Designing a minibinder against arsenate reductase

The target is arsenate reductase from unclassified candidate division Zixibacteria.

Target sequence: MINILFVCSGNSVRSQMAEGLGRAMSDGNCEIKSAGTMPIGVHPDTVACMKEIGIDISAQTSDLLSRSMLDWADYVITLCNSALIAFPVLSPRTRHIHWDIPNPDRDYDTVEERRDGFANVRNMIKEKIQNLFEEII

Starting binder sequence: QSLSERMEEIMEKLARIFKKYPGRFNDDFFEALEKFKQALKQAGLSREEVEKILESFLDRLGEEGPPQFLEHLRKFLKRLLDLLLEEQ

The predicted pose of the binder on its target:
């Protein structure tokens, strides 16, 4: 069992997508959690975006990053540059991987463009997780 | 220099950040807030001092900002205070 912690500042969009995708793709090989350095709640558009591919994240929560989560993790994966600011020291056994994933929560001209923007980021994260799992499982 | 002057400088920086990104949680917003959080921790302020800074900032913006912006800012600053006090 491999323990994976996904982190971004808000724990609202990118790390929530990663938690949902990671759970769906791990096939029981990984325990998955996510957290934020400044949690602001799960974004409704994240929930909708994940539902479009059949992944229900409605029970996922937005949680403050804790020392116990960091100590639990075999892999800590940060998904935004802002989360790296004053990021805590990790145990020597813990591997830190950083993915610079664009934030889809920005201004769009239409609802369709917003949906596509979220889907594009979700798909980028899915590819990163696929590559990660091929390496560590 | 003085604590009062440091408080004014922090509040001016916060006001500029929030006016630039009103009601949005984009990466520039998170970066500015993470740096602000780090600066407050480094200043060595007590819980009461941080609360005063945030309350004074809210009162000041109540005279200059639109109501919906101020409502979002209040909610977020209360969260920031909680995060600063929970130091995990």
């Amino acid at each position: 069992m491999i323990n994976i912690l996904f982190v971004c500042s808000g724990n609202s969009v990118r790390s929530q997508m990663a938690e949902g995708l990671g759970r769906a793709m791990s096939d029981g090989n990984c325990e998955i959690k996510s957290a934020g350095t400044m949690p602001i709640g799960v974004h409704p558009d994240t929930v909708a975006c994940m539902k479009e591919i059949g992944i229900d994240i409605s029970a996922q929560t937005s949680d403050l990053l804790s020392r116990s989560m960091l100590d639990w993790a075999d892999y800590v994966i940060t998904l935004c540059n802002s989360a790296l600011i004053a990021f805590p020291v990790l145990s020597p056994r813990t591997r830190h991987i950083h993915w610079d994933i664009p934030n889809p929560d920005r201004d769009y001209d239409t609802v369709e463009e917003r949906r596509d923007g979220f889907a594009n980021v979700r798909n980028m994260i899915k590819e990163k997780i696929q590559n990660l799992f091929e390496e560590i499982i | 220099q003085s604590l009062s002057e440091r408080m004014e400088e922090i509040m001016e920086k916060l006001a500029r950040i929030f006016k630039k990104y009103p009601g949005r949680f984009n990466d520039d917003f998170f970066e500015a807030l993470e740096k602000f959080k780090q600066a407050l921790k480094q200043a060595g302020l007590s819980r009461e001092e941080v609360e005063k800074i945030l309350e004074s900032f809210l009162d000041r913006l109540g005279e200059e900002g639109p109501p919906q912006f101020l409502e979002h800012l209040r909610k977020f600053l209360k969260r920031l205070l909680d995060l600063l006090l929970e130091e995990q």

Every structure and every effect on binding here is a computational call on a modelled interface, and none is measured.

Trial 1 makes two edits in the binder's helix 4, H to K at position 72 and F to V at position 76. Together they likely favor complex formation. H72 has no steady contact, whereas K72 just reaches the target's I40. V76 packs against the target's M38 and I40 as F76 does, so a smaller hydrophobic side chain seems sufficient beside this loop. Both edits enter the working design.

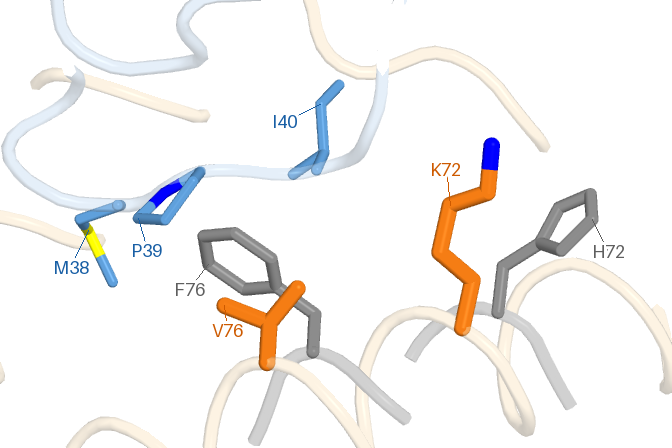
H to K at position 72 and F to V at position 76 near target M38, P39 and I40, with old side chains gray, new ones orange and target residues blue. In every panel, a dashed line is a polar contact in that particular model; the description keeps to bonds found in a majority of the models.

Trial 2 changes E to D at position 31 and L to K at position 33, both in helix 2. In predicted binding, the working design has a large advantage and stays. Its E31 rests on the target's I85 and its L33 on M38, while the variant cannot be placed reliably. A charged lysine is plausibly a poor partner for methionine, though the shorter acid may also contribute.

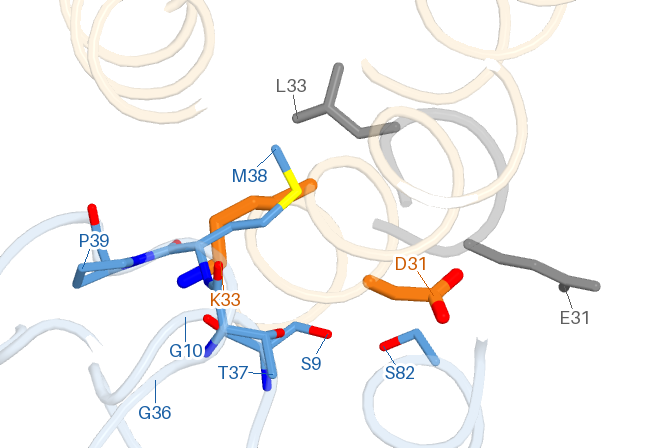
E to D at position 31 and L to K at position 33, overlaid on the earlier pose near target T37, M38 and S82.

Trial 3 changes D to Q at position 27, in helix 2, and V back to F at position 76. The pair is predicted to be strongly unfavorable and is dropped. D27 forms a salt bridge with the target's R14 and a hydrogen bond with N103, and V76 lies against M38 and I40. The variant has no dependable pose. Since the starting design accommodates F76, the loss of the negative charge facing R14 is the likelier cause.

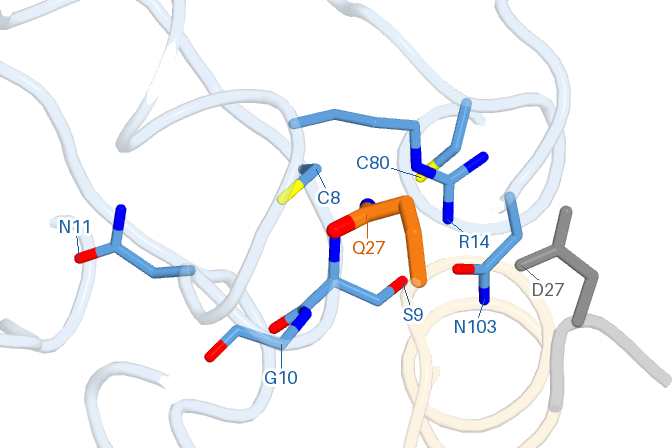
D to Q at position 27, overlaid on the earlier pose near target R14 and N103.

Trial 4 changes L to P at position 33 and K to R at position 72. These edits likely disfavor complex formation heavily and are discarded. L33 packs on the target's M38 and K72 grazes I40, but the variant's placement is uncertain. Proline lacks the backbone hydrogen a helix needs, so it may distort helix 2. The arginine's own effect is hidden.

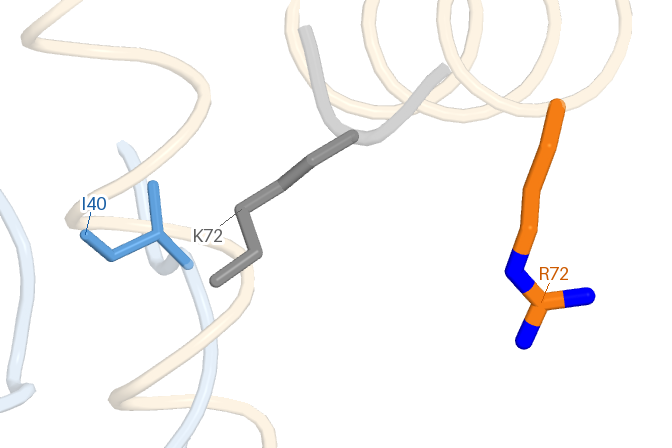
K to R at position 72, overlaid on the earlier pose beside target I40.

Trial 5 changes D to N at position 27 and L to I at position 33. Predicted binding is far better for the working design, which is kept. Again no reliable pose emerges. Asparagine has aspartate's size but cannot form its salt bridge with the target's R14, and isoleucine branches closer to the backbone than leucine, which could spoil the fit on M38. Either conservative edit might account for the loss.

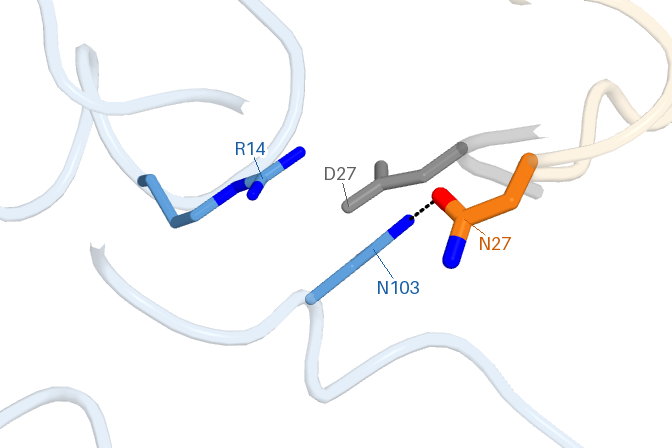
D to N at position 27, with target R14 and N103.

Trial 6 changes Q to I at position 38, in helix 2, and R to N at position 79, in helix 4. The modelled effect is favorable, and both are carried forward. The binder's Q38 packs on the target's A86, while I38 covers both I85 and A86, a natural match for an aliphatic side chain. N79 gives up R79's packing on P39 and only brushes L64. The binder's E34 also loses its hydrogen bond to S9 and its contact with S82, and K35 leaves I85. The added hydrophobic packing may outweigh these losses.

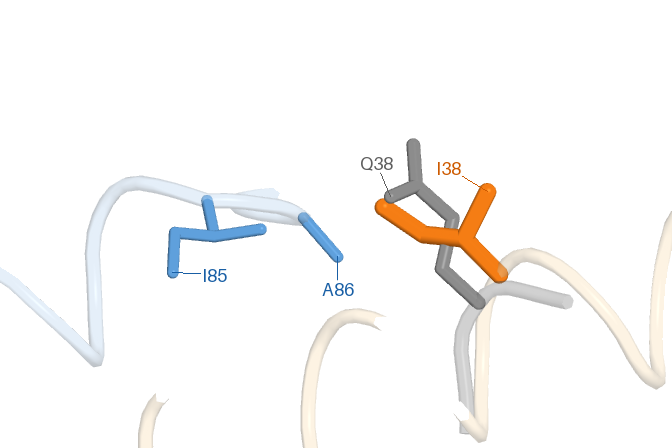
Q to I at position 38, with target I85 and A86.

Trial 7 changes E to D at position 34, in helix 2, and V to T at position 76. Complex formation is likely much less favored, so neither is kept. E34 hydrogen-bonds to the target's T37 and packs on M38 and I85, whereas the shorter D34 retains only I85. T76 stays on M38 and adds a hydrogen bond to the P39 backbone, and the binder's L80 gains packing on M38. Those gains may not repay the cost of more polar side chains on a hydrophobic surface.

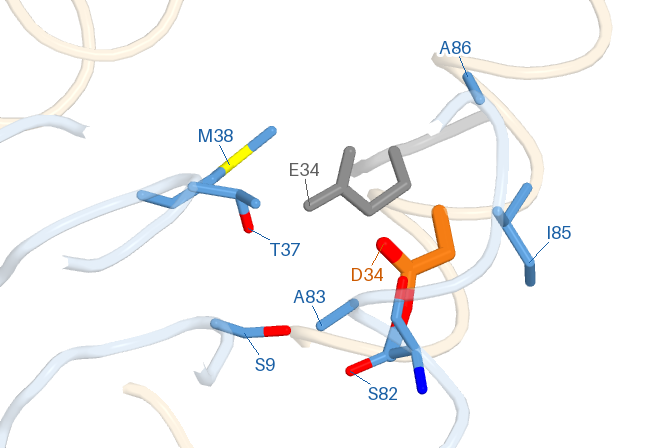
E to D at position 34, with target T37, M38 and I85.

Trial 8 changes F to M at position 25, in the loop before helix 2, and E to V at position 31. The working design keeps its place with a wide lead in predicted binding. M25 lies on the target's I40 as F25 does, and V31 adds S82 to E31's contact with I85. The contacts do not explain the loss.

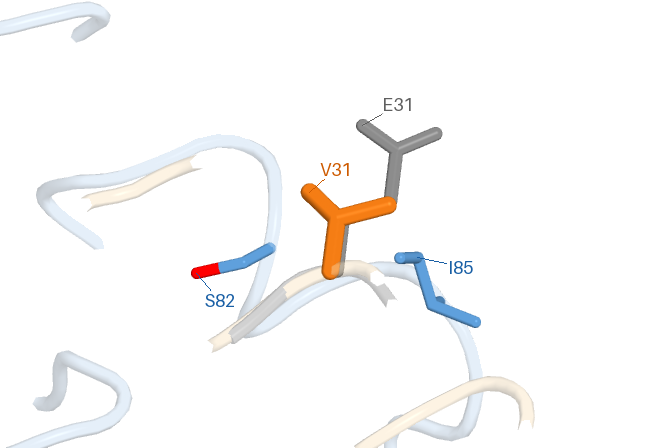
E to V at position 31, with target S82 and I85.

Trial 9 changes E to I at position 34 and K to Y at position 37, also in helix 2. The computed effect is very unfavorable, and the pair is set aside. I34 keeps the packing on the target's M38 and I85 but cannot hydrogen-bond to T37. Y37 loses K37's light touch on M38 and A86, and the binder's I38 comes off I85. The bulkier shapes may seat the helix less well.

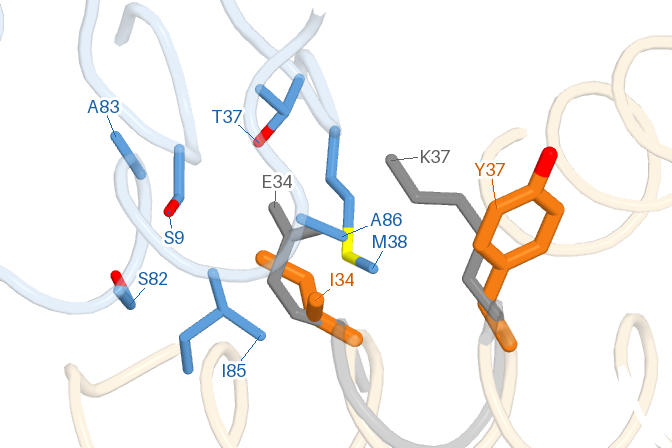
E to I at position 34 and K to Y at position 37, with target T37, M38, I85 and A86.

Trial 10 changes N to T at position 26, in the loop, and E to A at position 31. Complex formation is likely favored, and both join the working design. T26 drops N26's faint contact with the target's N103. Where E31 packs on I85, A31 only skims I85 and S82. The binder's K35 returns to I85, and its R24 no longer sits near the like charge of the target's R114. A small, helix-friendly alanine may let the binder settle more comfortably.

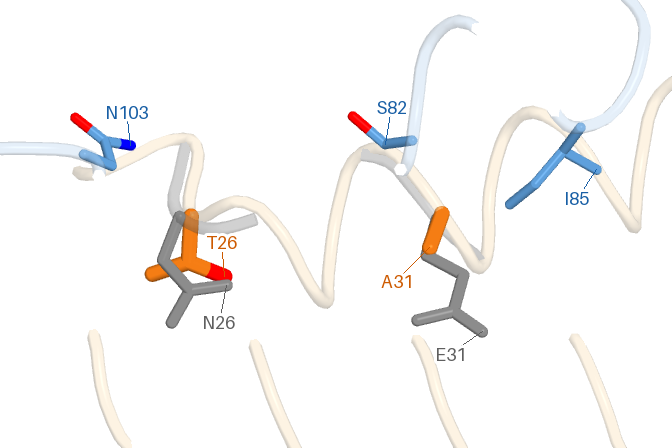
N to T at position 26 and E to A at position 31, with target S82, I85 and N103.

Trial 11 changes F to I at position 30, in helix 2, and V to Y at position 76. The predicted binding advantage lies firmly with the working design, which stands. F30 spreads across the target's S9, G10, M38 and I40, and V76 sits on M38. The variant yields no trustworthy pose. Isoleucine may be unable to replace the broad, flat ring, or tyrosine may crowd the M38 loop.

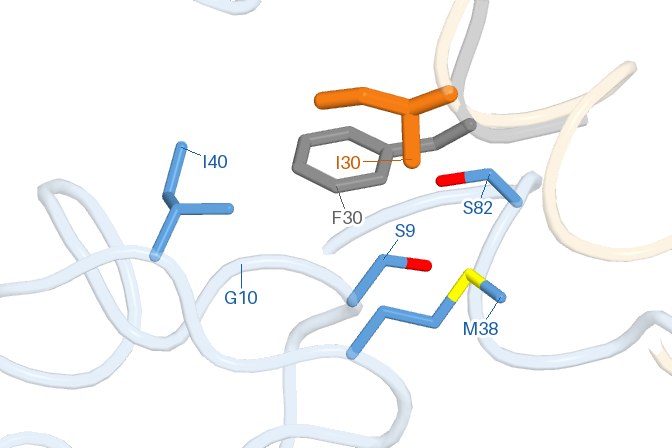
F to I at position 30, with target S9, G10, M38 and I40.

Trial 12 changes Y to L at position 21, in the loop, and A back to E at position 31. The prediction is unfavorable, so both are dropped. L21 loses Y21's marginal contact with the target's D107, while E31 packs on I85 again. The binder's R24 leaves D105 and returns to the vicinity of R114, and K72 loses a hydrogen bond to the I40 backbone. The repulsion's return alongside glutamate supports alanine at 31, although neither trial isolates it.

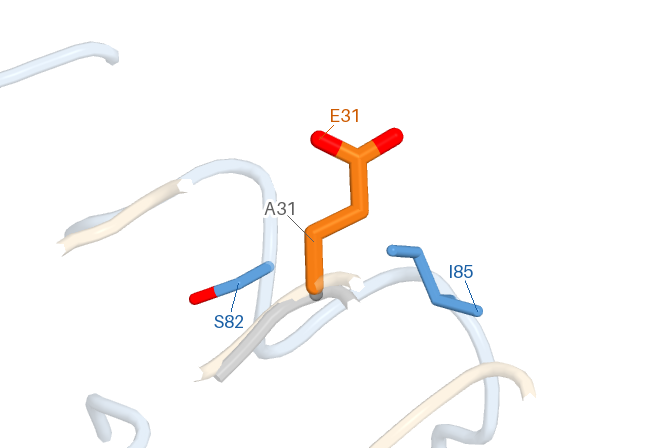
A to E at position 31, with target S82 and I85.

Trial 13 changes E to A at position 34 and K to L at position 35, in helix 2. This likely leaves complex formation about unaffected, and the working design stays. A34 keeps the target's I85 but loses M38 and the hydrogen bond to T37. L35 touches I85 more lightly than K35, and the binder's I38 loses it. The T37 bond therefore looks dispensable here, so its loss alone is a weak explanation for trials 7 and 9. Both new residues favor helices, which may compensate.

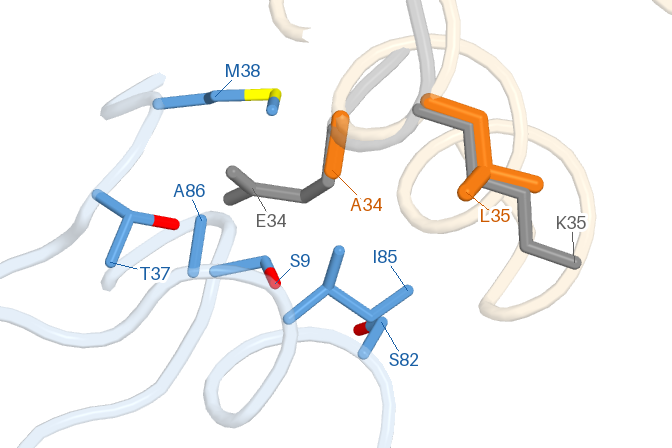
E to A at position 34 and K to L at position 35, with target T37, M38 and I85.

Trial 14 changes A to V at position 15, in helix 1, K to Q at position 37 and L to I at position 80, in helix 4. The advantage in predicted binding goes to the variant, which becomes the working design. Neither residue at 15 steadily contacts the target. Q37 grazes M38, where K37 by now has no steady contact, and I80 packs against M38, which L80 only brushes. Closer enclosure of that methionine is a plausible reason, though the credit cannot be divided.

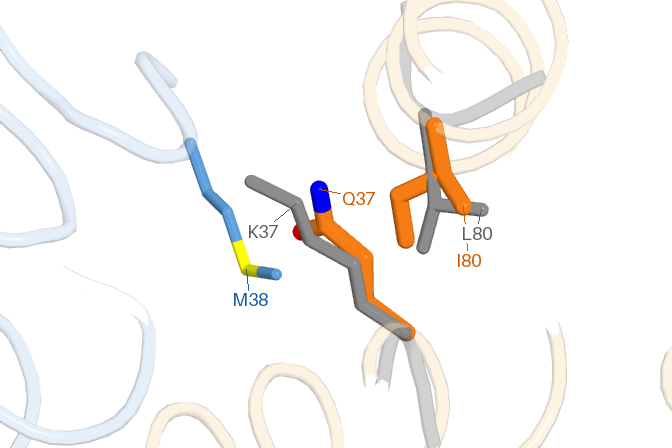
K to Q at position 37 and L to I at position 80, with target M38.

Trial 15 changes F to M at position 30 and E to D at position 34. The pair is expected to be strongly unfavorable for binding and is not adopted. M30 holds the target's S9 and M38 but loses G10 and I40. D34 keeps M38 and I85 without the bond to T37. The binder's N79 also leaves L64, and I80 leaves M38. Thinner coverage at 30 may loosen the interface, but aspartate at 34 has now featured in two large losses.

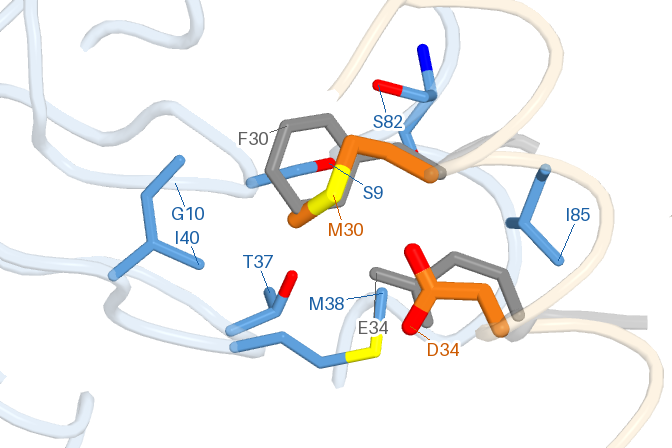
F to M at position 30 and E to D at position 34, with target S9, G10, T37, M38 and I40.

Trial 16 changes F to W at position 30 and V to L at position 76. These likely disfavor complex formation strongly, and the working design is retained. W30 keeps all of F30's partners, and L76 reaches the target's I40 as well as M38. The binder's F25 gains a backbone hydrogen bond to N103, and E34 regains S9 and S82, but K72 leaves I40 and N79 leaves L64. The contacts do not clearly explain so large a loss, though the bigger side chains may displace helix 4.

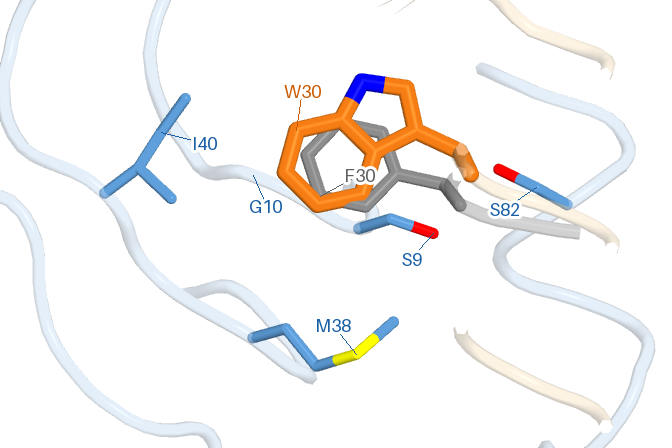
F to W at position 30, with target S9, G10, M38 and I40.

The best design overall comes from trial 14 and carries the edits of trials 1, 6, 10 and 14. It is predicted to bind far better than the start, with a confidently modelled interface.

Final binder sequence: QSLSERMEEIMEKLVRIFKKYPGRFTDDFFAALEKFQIALKQAGLSREEVEKILESFLDRLGEEGPPQFLEKLRKVLKNILDLLLEEQ

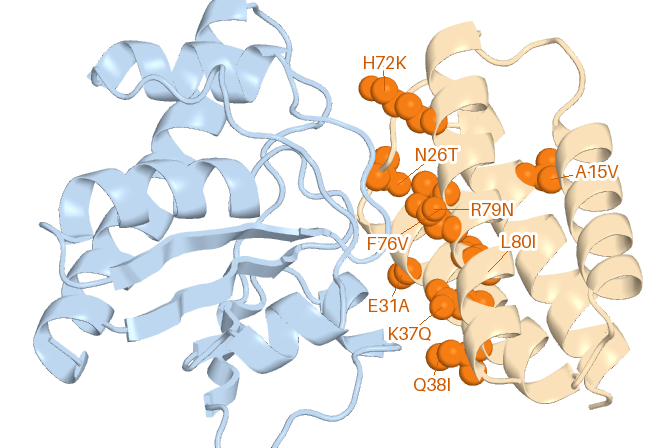
The final complex, with the target pale blue, the binder pale orange and side chains that differ from the start as orange spheres.

The predictions favor a binder that surrounds the target's M38 and I40 with closely fitting hydrophobic side chains. Binder F30 spans both along with S9 and G10, L33, V76 and I80 pack on M38, and F25 and K72 meet I40, with K72 also bonding to its backbone. At the target's I85 and A86, they favor an aliphatic I38, with a small A31 nearby. The preferred charges are an acidic D27 facing the target's R14 and N103, and a basic R24 paired with D107 and clear of R114. Position 34 does about as well with glutamate as with alanine accompanied by L35.

The predictions argue against neutralizing D27, replacing F30 or L33, putting aspartate or isoleucine at 34, and making V76 larger or polar. Every trial combines edits, so these preferences are inferences, and added contacts alone do not guarantee better predicted binding.